Designing an antibody Fv against a tyrosine specific protein phosphatases domain-containing protein

The binder covers a largely helical surface of this phosphatase domain-containing protein, together with an adjoining loop. Hydrophobic, polar and charged side chains all line the site.

Target sequence: MAPRLRGKWALGITPRNFTWILKDKLAICERPGGVGDSHRRVRRQEEIIWLRENGFGCVISIIAAPHNLHNYDELQLPYRHRPFNTEHPDPYLKALYTEIRELLNHGTKLLVHSEELGDRIIGVMGGYIRWAGLVDDPTQAIQVTERIAGRQLDPFAREIIMRAKEI

Starting Fv: VH: EVQLVQSGAEVKKPGASVKVSCKASGYNITKRVMHWVRQAPGQGLEWIGGIFPKFDIPFYRRKFQGRVTMTADTSTSTVYMELSSLRSEDTAVYYCARLYNVADPDEHYWGQGTLVTVSS VL: DVQVTQSPSSLSASVGDRVTITCRSSQSLQFYKGVYALSWYLHKPGKAPQLLIYEASNRASGVPDRFSGSGSGTDFTLTISSLQPEDFATYYCQQDGRIPVTFGQGTKVEIK

This is the structural model for those sequences.
């Protein structure tokens, strides 16, 4: 077996605001590379390498534009682009949640990312927790989600979690 | 029928620790928060924290952070609260409780309470 | 943290009296559209607290019709329409819309 590359390039750098939703199974982060200066491409590659080297088998991007998603192909990390649908969120969420559940049931370690770690992606993950039956009470699903995120959710995120069983 | 049965009264010296157990029957502790609430003599109800066993996520009131540990053993349907570095003001009746929840409004239960006395 | 404050701290009333207790929160308790994360408890010495009202206005199962809750936003009221001898207790409001869960300081209702 060939030796692994040395240094940070071989192991990558943890994506910004990386957060486990389900330990060792489902995580979220900000868009790899984030917002920044002229070195954004290198940071993006380092963060994608880190995901690959840490056993992530799929990335789901919910950002609107497909910009820079080809970097996942270049670094041999499977990805899917599922832009969040603000106009028809419930059919979008049902499809997304079904896809997440199938990937996790198949044993795929999964990362979901947005542009930034805002209330939308956190609310989407809280909705998954309740939709998937891990927490059936909406108040407790919100509390668990806020604890995971380290902050209070806005009304939009709370509403996703409150109606998750209808999705 | 759901019952929450707590461990018996404890007498402790300042600086010691106490671990109170709460055994649930007729109730799946895995998917719901178990709360801990205390009442010191002459005082009101004070929430200490809770634990969500499925995620192994504790929630602690800030004043207790660093002194309290909440754990769950789902195989025995038992939740524990350990409070360390005890002071005389920690003398109280400690309750475990399943508080009101939206999914099952009629599913709220309290343990019988455990008196913890801290005295020199 | 969200503070909830009760008024009055204590009161004396006769059997048959109408009793009103108020609870004010430092932030809106609107947890979800039309849902307020405010509960009322009855607590007697030597017994565990008993839930009376949830979501500001809904009576818990088995709670007599004389107990009612009202209010929205930050201002909430528990009303006992005709006080009975068994209603001698301390009453607490409690919010769980935000962590940490907080209780009011209590209102002791004494029967003359």
């Amino acid at each position: 077996m060939a030796p692994r590359l040395r240094g940070k390039w071989a192991l990558g750098i943890t994506p910004r605001n990386f957060t486990w939703i389900l330990k060792d199974k489902l995580a979220i982060c900000e868009r790899p590379g984030g917002v920044g200066d002229s070195h954004r491409r290198v940071r993006r590659q380092e963060e994608i390498i880190w995901l690959r080297e840490n056993g992530f088998g799929c990335v789901i991007s919910i950002i609107a534009a497909p910009h820079n998603l080809h970097n996942y192909d270049e670094l041999q990390l499977p990805y899917r682009h599922r832009p969040f649908n603000t106009e028809h969120p419930d059919p979008y969420l049902k499809a997304l949640y079904t896809e997440i559940r199938e990937l996790l049931n198949h044993g795929t370690k999964l990362l979901v990312h947005s542009e930034e770690l805002g209330d939308r992606i956190i609310g989407v993950m809280g909705g998954y927790i309740r939709w998937a039956g891990l927490v059936d009470d909406p108040t407790q699903a919100i509390q668990v989600t806020e604890r995971i995120a380290g902050r209070q959710l806005d009304p939009f995120a709370r509403e996703i979690i409150m109606r998750a069983k209808e999705i | 029928e759901v019952q929450l049965v707590q461990s018996g009264a404890e007498v402790k010296k300042p600086g010691a620790s106490v671990k109170v157990s709460c055994k649930a029957s007729g109730y799946n502790i895995t998917k719901r928060v178990m709360h801990w609430v205390r009442q010191a003599p002459g005082q009101g109800l004070e929430w200490i924290g809770g634990i969500f066993p499925k995620f192994d996520i504790p929630f602690y009131r800030r004043k207790f952070q660093g002194r309290v540990t909440m754990t769950a053993d789902t195989s025995t349907s038992t939740v524990y609260m350990e409070l360390s570095s005890l002071r005389s003001e920690d003398t109280a009746v400690y309750y475990c409780a399943r508080l009101y929840n939206v999914a099952d409004p009629d599913e709220h239960y309290w343990g019988q309470g455990t008196l913890v006395t801290v005295s020199s | 943290d969200v503070q909830v404050t009760q008024s009055p701290s204590s009161l004396s009333a006769s059997v048959g009296d109408r009793v009103t207790i108020t609870c004010r929160s430092s932030q809106s308790l609107q947890f979800y559209k039309g849902v307020y994360a405010l509960s009322w408890y009855l607590h007697k010495p030597g017994k565990a607290p008993q839930l009376l009202i949830y979501e500001a206005s809904n009576r818990a199962s088995g709670v007599p019709d004389r107990f009612s809750g009202s209010g929205s936003g930050t201002d909430f009221t528990l009303t006992i329409s005709s006080l009975q001898p068994e209603d001698f207790a301390t009453y607490y409001c409690q919010q769980d819309g935000r962590i940490p869960v907080t209780f009011g300081q209590g209102t002791k209702v004494e029967i003359k």

All structures and binding effects here are computed, not measured. Numbering runs sequentially along each chain. Binder residues are labelled VH or VL, and unlabelled residues belong to the target. Each trial modifies the incumbent, the best design so far.

1. VH F55S and VH I57M alter CDR-H2, where VH Phe55 lies against Leu22, Ile129, Leu134, Val135 and Val144, and VH Ile57 against Arg147 and Ile148. Grafting them onto the incumbent greatly loosens its predicted grip. The variant cannot be placed reliably. Serine probably suits this hydrophobic patch poorly, though methionine may share the blame.

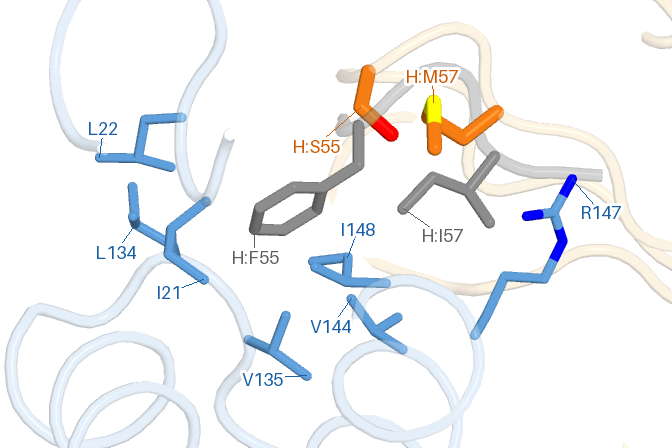
VH F55S and I57M, overlaid on the starting pose near Leu22, Val144 and Arg147, with old side chains gray, new ones orange and target residues blue. Only one of the repeated predictions is pictured each time, with dashes for its possible hydrogen bonds; the text counts only contacts that most of the models share.

2. The changes are VH V33I and VL G97L. VH Val33 rests on Gln140 and hydrogen-bonds to it through the backbone, while VL Gly97 grazes Arg158. The predicted outcome is a large improvement, and both are kept. VH Ile33 retains those contacts, and VL Leu97 only brushes Gln143 and Arg158. Larger side chains may fill space better, but the contacts do not explain so large a gain.

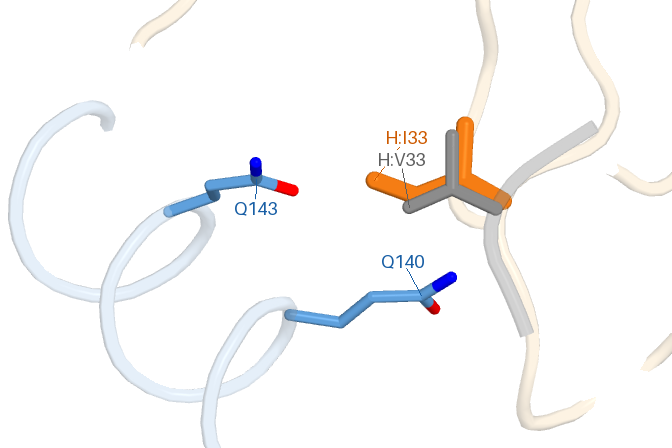
VH V33I beside Gln140 and Gln143.

3. VH I33N replaces the residue on Gln140, and VH F59W enlarges a ring lying against Gln143, Val144 and Arg147. Incorporating both is expected to reduce affinity sharply. No dependable pose emerges. Either the added polarity or the added bulk could be responsible.

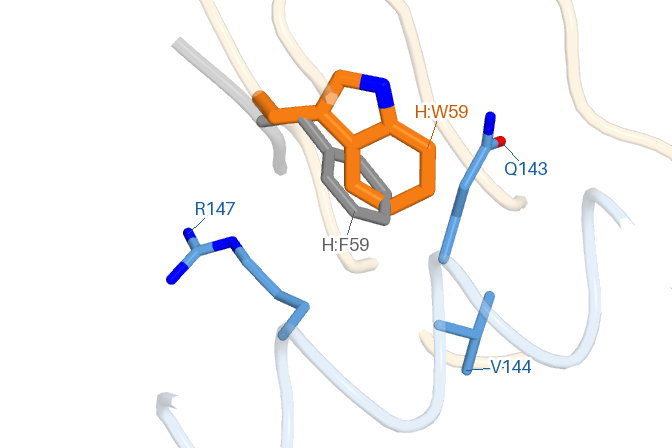
VH F59W beside Gln143, Val144 and Arg147.

4. VH F52L alters a contact with Val135 and Val144, and VH N101T one with Asp137. Upon these changes, the complex is predicted to form more readily, and the variant becomes the incumbent. Both residues keep their partners, and VH Lys31 now reaches Leu134. Leucine may fit the two valines more comfortably, although neither change is tested alone here.

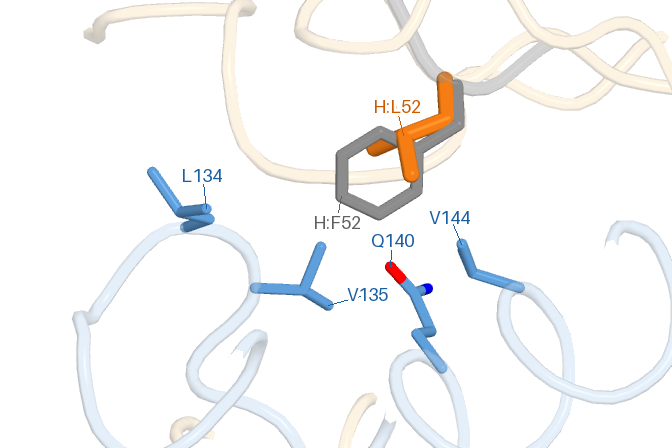
VH F52L beside Val135 and Val144.

5. VH R32N removes a salt bridge to Asp136, while VH T101N restores asparagine against Asp137. For this variant, the modelled strength of binding persists, and the incumbent stays. VH Asn32 skims Gln140, and VH Asn101 still meets Asp137. VH Asp104 no longer sits near Asp136, so reduced repulsion may offset the lost bridge.

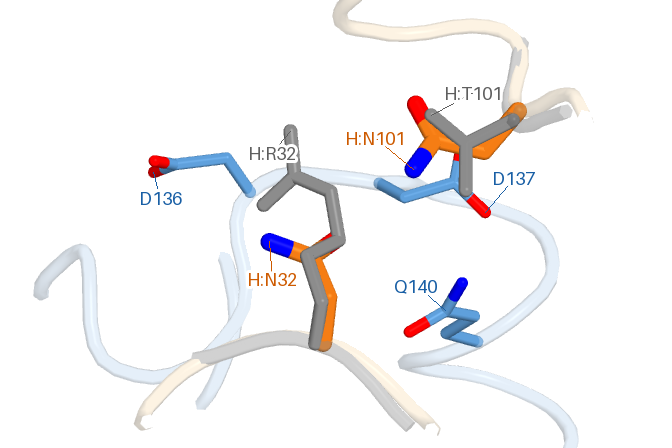
VH R32N and T101N near Asp136, Asp137 and Gln140.

6. VH F55L trims the ring on the hydrophobic patch around Ile129, and VL A37I enlarges a residue with no lasting target contact. Grafting them on improves the predicted grip, and both carry forward. VH Leu55 keeps only Ile129, and VL Ile37 grazes Thr139. However, VH Lys54 now meets Leu134, while VL Asp96 and the VL Leu97 backbone gain hydrogen bonds to Gln143. A smaller but still hydrophobic side chain may let the binder settle differently, though the credit belongs to the pair.

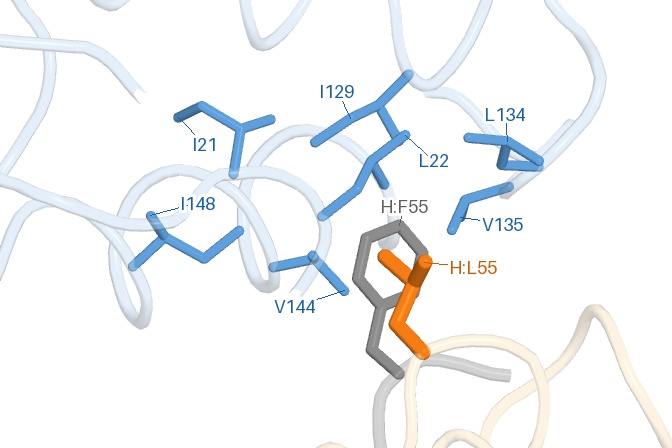
VH F55L among Leu22, Ile129, Leu134, Val135 and Val144.

7. VH F59D replaces the ring on Gln143, Val144 and Arg147. VL R98G removes an arginine that pairs with Glu146, touches Gln152 and lies near the like-charged Arg158. The predicted outcome is a steep decline. VH Asp59 holds only Arg147, VL Gly98 hardly reaches Gln143, and VL Leu97 loses its hydrogen bond. Exchanging a ring for a charge beside Val144 is plausibly costly, and glycine may also slacken CDR-L3.

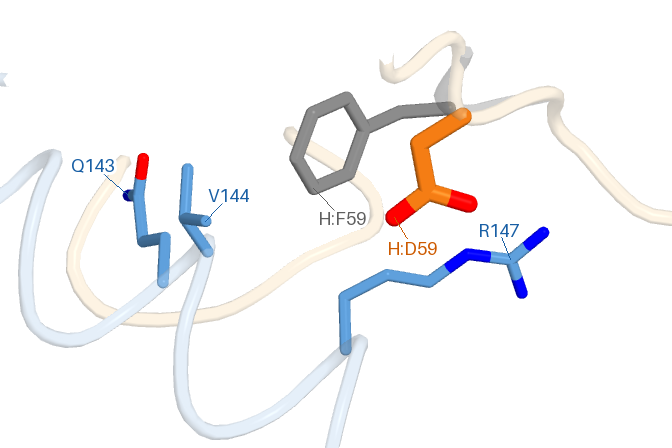
VH F59D beside Gln143, Val144 and Arg147.

8. VH K31N replaces a lysine that touches Leu134 and hydrogen-bonds to the Gly133 backbone, and VH A103Y enlarges a residue on Asp137. Incorporating them is expected to leave affinity about level. VH Asn31 bonds to Asp136 instead, while VH Tyr103 adds contact with Asp136 and keeps its backbone bond to Asp137. Gains and losses may cancel.

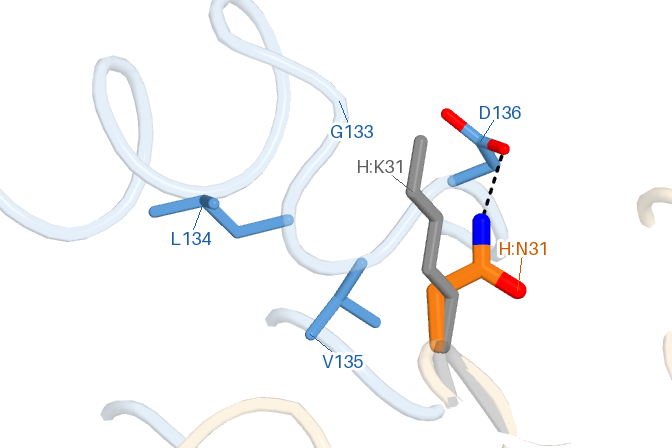
VH K31N near Gly133, Leu134 and Asp136.

9. VH H35W enlarges a residue just within reach of Gln140, and VL R98Y removes the bridge to Glu146. Upon these changes, the modelled complex forms about as readily. Both new rings make only glancing contacts, and two hydrogen bonds to Gln143 disappear. Less repulsion from Arg158 may compensate.

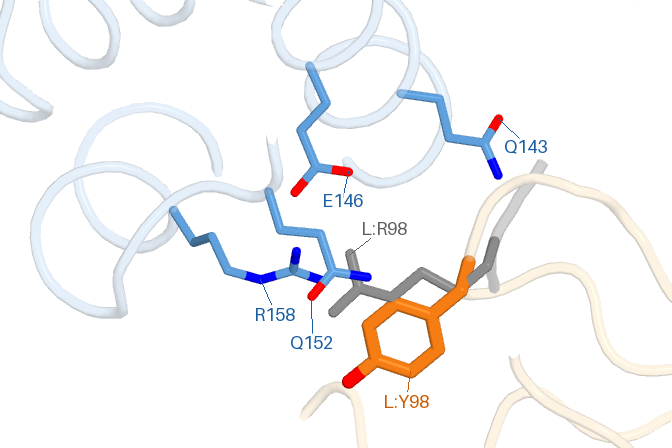
VL R98Y near Glu146, Gln152 and Arg158.

10. VH A103Y and VL R98Y now come together, at the contacts with Asp137 and Glu146 respectively. For this variant, predicted binding strength holds. VH Tyr103 again covers Asp136 and Asp137, and VL Tyr98 touches little. The VH Arg32 salt bridge and one VL Asp96 bond to Gln143 are lost, suggesting that neither is essential.

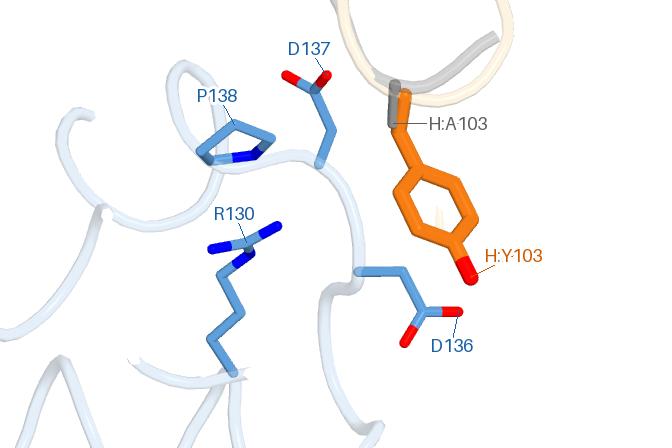
VH A103Y near Asp136, Asp137 and Pro138.

11. VH P58T alters a residue whose backbone bonds to Arg147, and VL R98S shortens the partner of Glu146. Grafting them on leaves the predicted grip essentially unchanged. VH Thr58 keeps the bond, and VL Ser98 merely brushes Gln143. The arginine thus looks dispensable, which points toward VH F59D in trial 7 without ruling out a glycine effect.

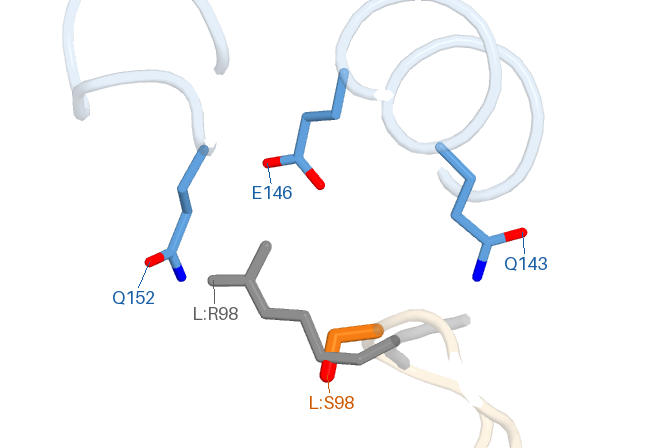
VL R98S near Gln143, Glu146 and Gln152.

12. The changes are VH K31R, at the contact with Gly133 and Leu134, and VH R32G, at the bridge to Asp136. The computed outcome is no appreciable change in binding. VH Arg31 finds no stable partner, VH Gly32 grazes Gln140, and VH Leu55 gains Leu134. The two original side chains probably contribute little overall.

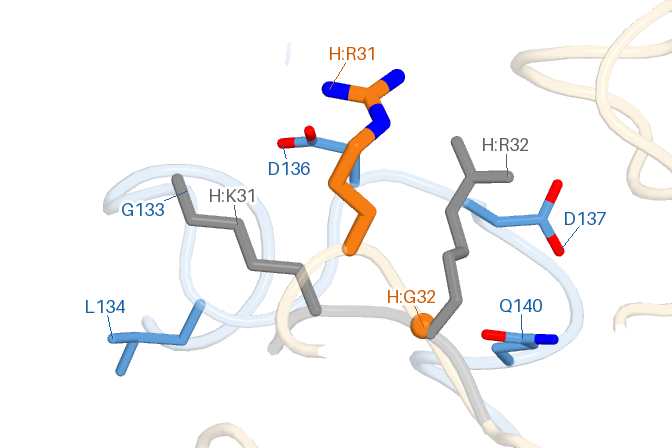
VH K31R and R32G near Gly133, Leu134, Asp136 and Gln140.

13. VH P58S revisits the backbone contact with Arg147. VL F31Y adds a hydroxyl to a residue that covers Pro138, Thr139, Ile142 and Met162 and bonds through its backbone to Arg158. Incorporating both is expected to make little difference to affinity. VH Ser58 keeps its bond, while VL Tyr31 gives up Ile142 and Arg158. The remaining ring contacts apparently suffice.

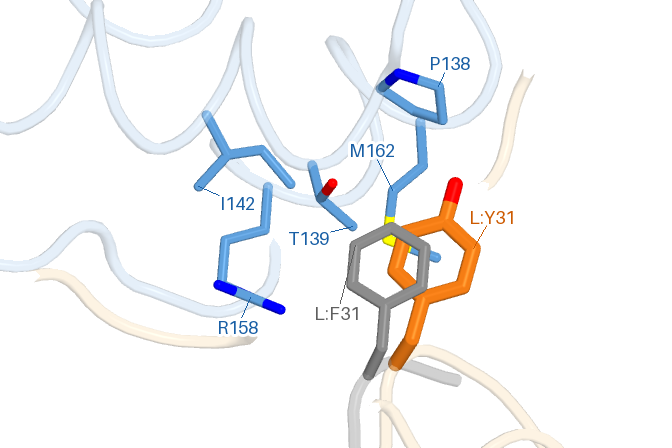
VL F31Y among Pro138, Thr139, Ile142, Arg158 and Met162.

14. VH P58Q changes the residue bonded to Arg147, and VH T101V swaps a hydroxyl for a methyl beside Asp137. Upon these changes, the complex is predicted to form about as readily. VH Val101 touches both Asp137 and Gln140. VH Gln58 preserves the bond, and its position is probably tolerant because the main chain does the work.

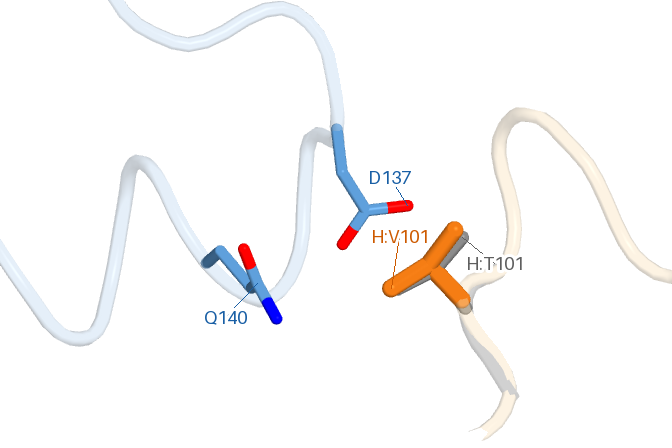
VH T101V beside Asp137 and Gln140.

15. VH I33P alters the residue whose backbone bonds to Gln140, and VH V102I one that bonds likewise to Asp137 and rests on Pro138. For this variant, predicted binding strength shrinks greatly. VH Ile102 keeps its contacts, but VH Pro33 loses the hydrogen bond, VH Lys31 loses its bond to Gly133, and VH Leu52 leaves both valines. Proline, which lacks an amide hydrogen and constrains the backbone, is the likelier cause.

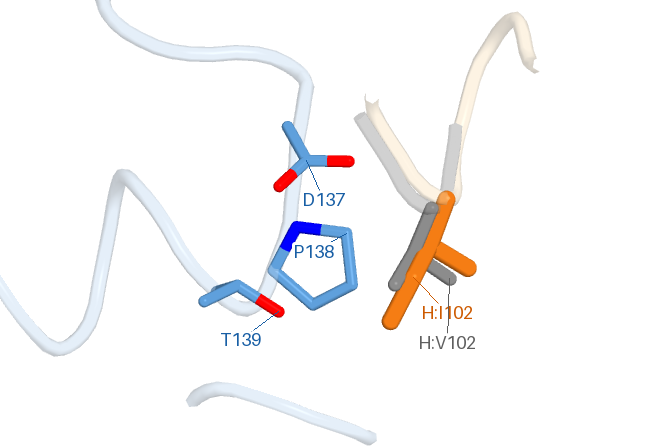
VH V102I near Asp137, Pro138 and Thr139.

16. VH R32T removes the Asp136 bridge, and VH V102H replaces the valine on Pro138. Grafting them on leaves the modelled grip much the same. VH Thr32 skims Gln140, and VH His102 retains both Pro138 and the backbone bond to Asp137, which may matter more than side-chain shape.

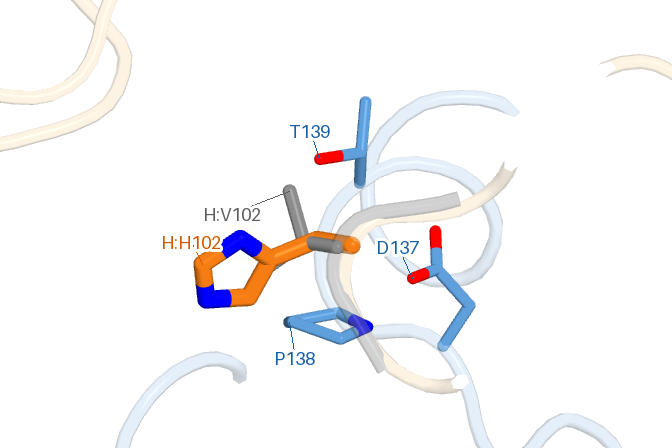
VH V102H near Asp137, Pro138 and Thr139.

17. The changes are VH R32K and VH V102M, at the same contacts with Asp136 and Pro138. The predicted outcome is no real change in binding. Despite its charge, VH Lys32 forms no salt bridge, while VH Met102 keeps the valine's contacts. Both positions appear permissive.

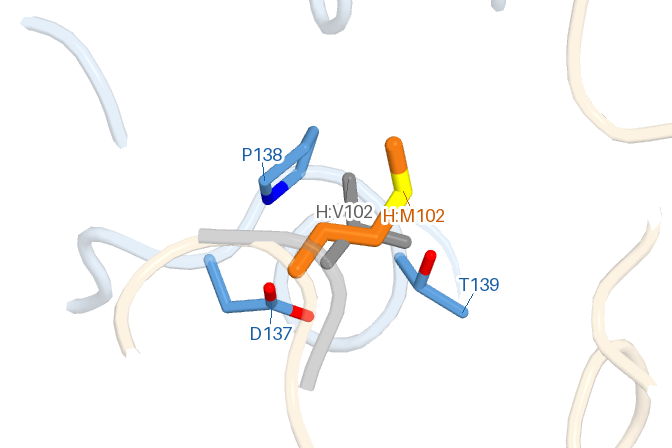
VH V102M near Asp137, Pro138 and Thr139.

The best design is the incumbent from trial 6, carrying VH V33I, F52L, F55L and N101T with VL A37I and G97L. It is predicted to bind far better than the start, and its interface is modelled with confidence.

Final Fv: VH: EVQLVQSGAEVKKPGASVKVSCKASGYNITKRIMHWVRQAPGQGLEWIGGILPKLDIPFYRRKFQGRVTMTADTSTSTVYMELSSLRSEDTAVYYCARLYTVADPDEHYWGQGTLVTVSS VL: DVQVTQSPSSLSASVGDRVTITCRSSQSLQFYKGVYILSWYLHKPGKAPQLLIYEASNRASGVPDRFSGSGSGTDFTLTISSLQPEDFATYYCQQDLRIPVTFGQGTKVEIK

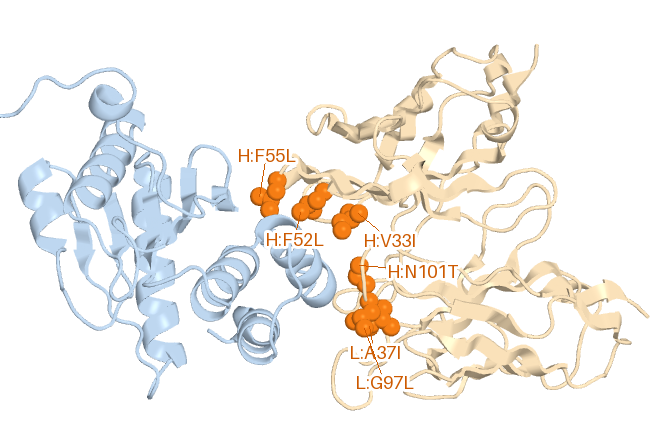
The final complex, with the target pale blue, the binder pale orange and side chains that differ from the start as orange spheres.

Against this target, the predictions favor hydrophobic CDR-H2 side chains over Ile129, Val135, Val144 and Ile148: leucine at VH 52 and 55, isoleucine at VH 57 and phenylalanine at VH 59. They also favor VH Ile33 on Gln140, VL Asp96 and VL Leu97 at Gln143, and a retained aromatic ring at VL 31 against Pro138 and Met162. Backbone hydrogen bonds from VH 58 to Arg147, and from VH 102 and 103 to Asp137, survive every substitution tried there. The salt bridges of VH Arg32 and VL Arg98 appear optional.

The predictions argue against serine at VH 55, aspartate or tryptophan at VH 59, and asparagine or proline at VH 33. Because every trial pairs two changes, each of these single-residue preferences remains an inference.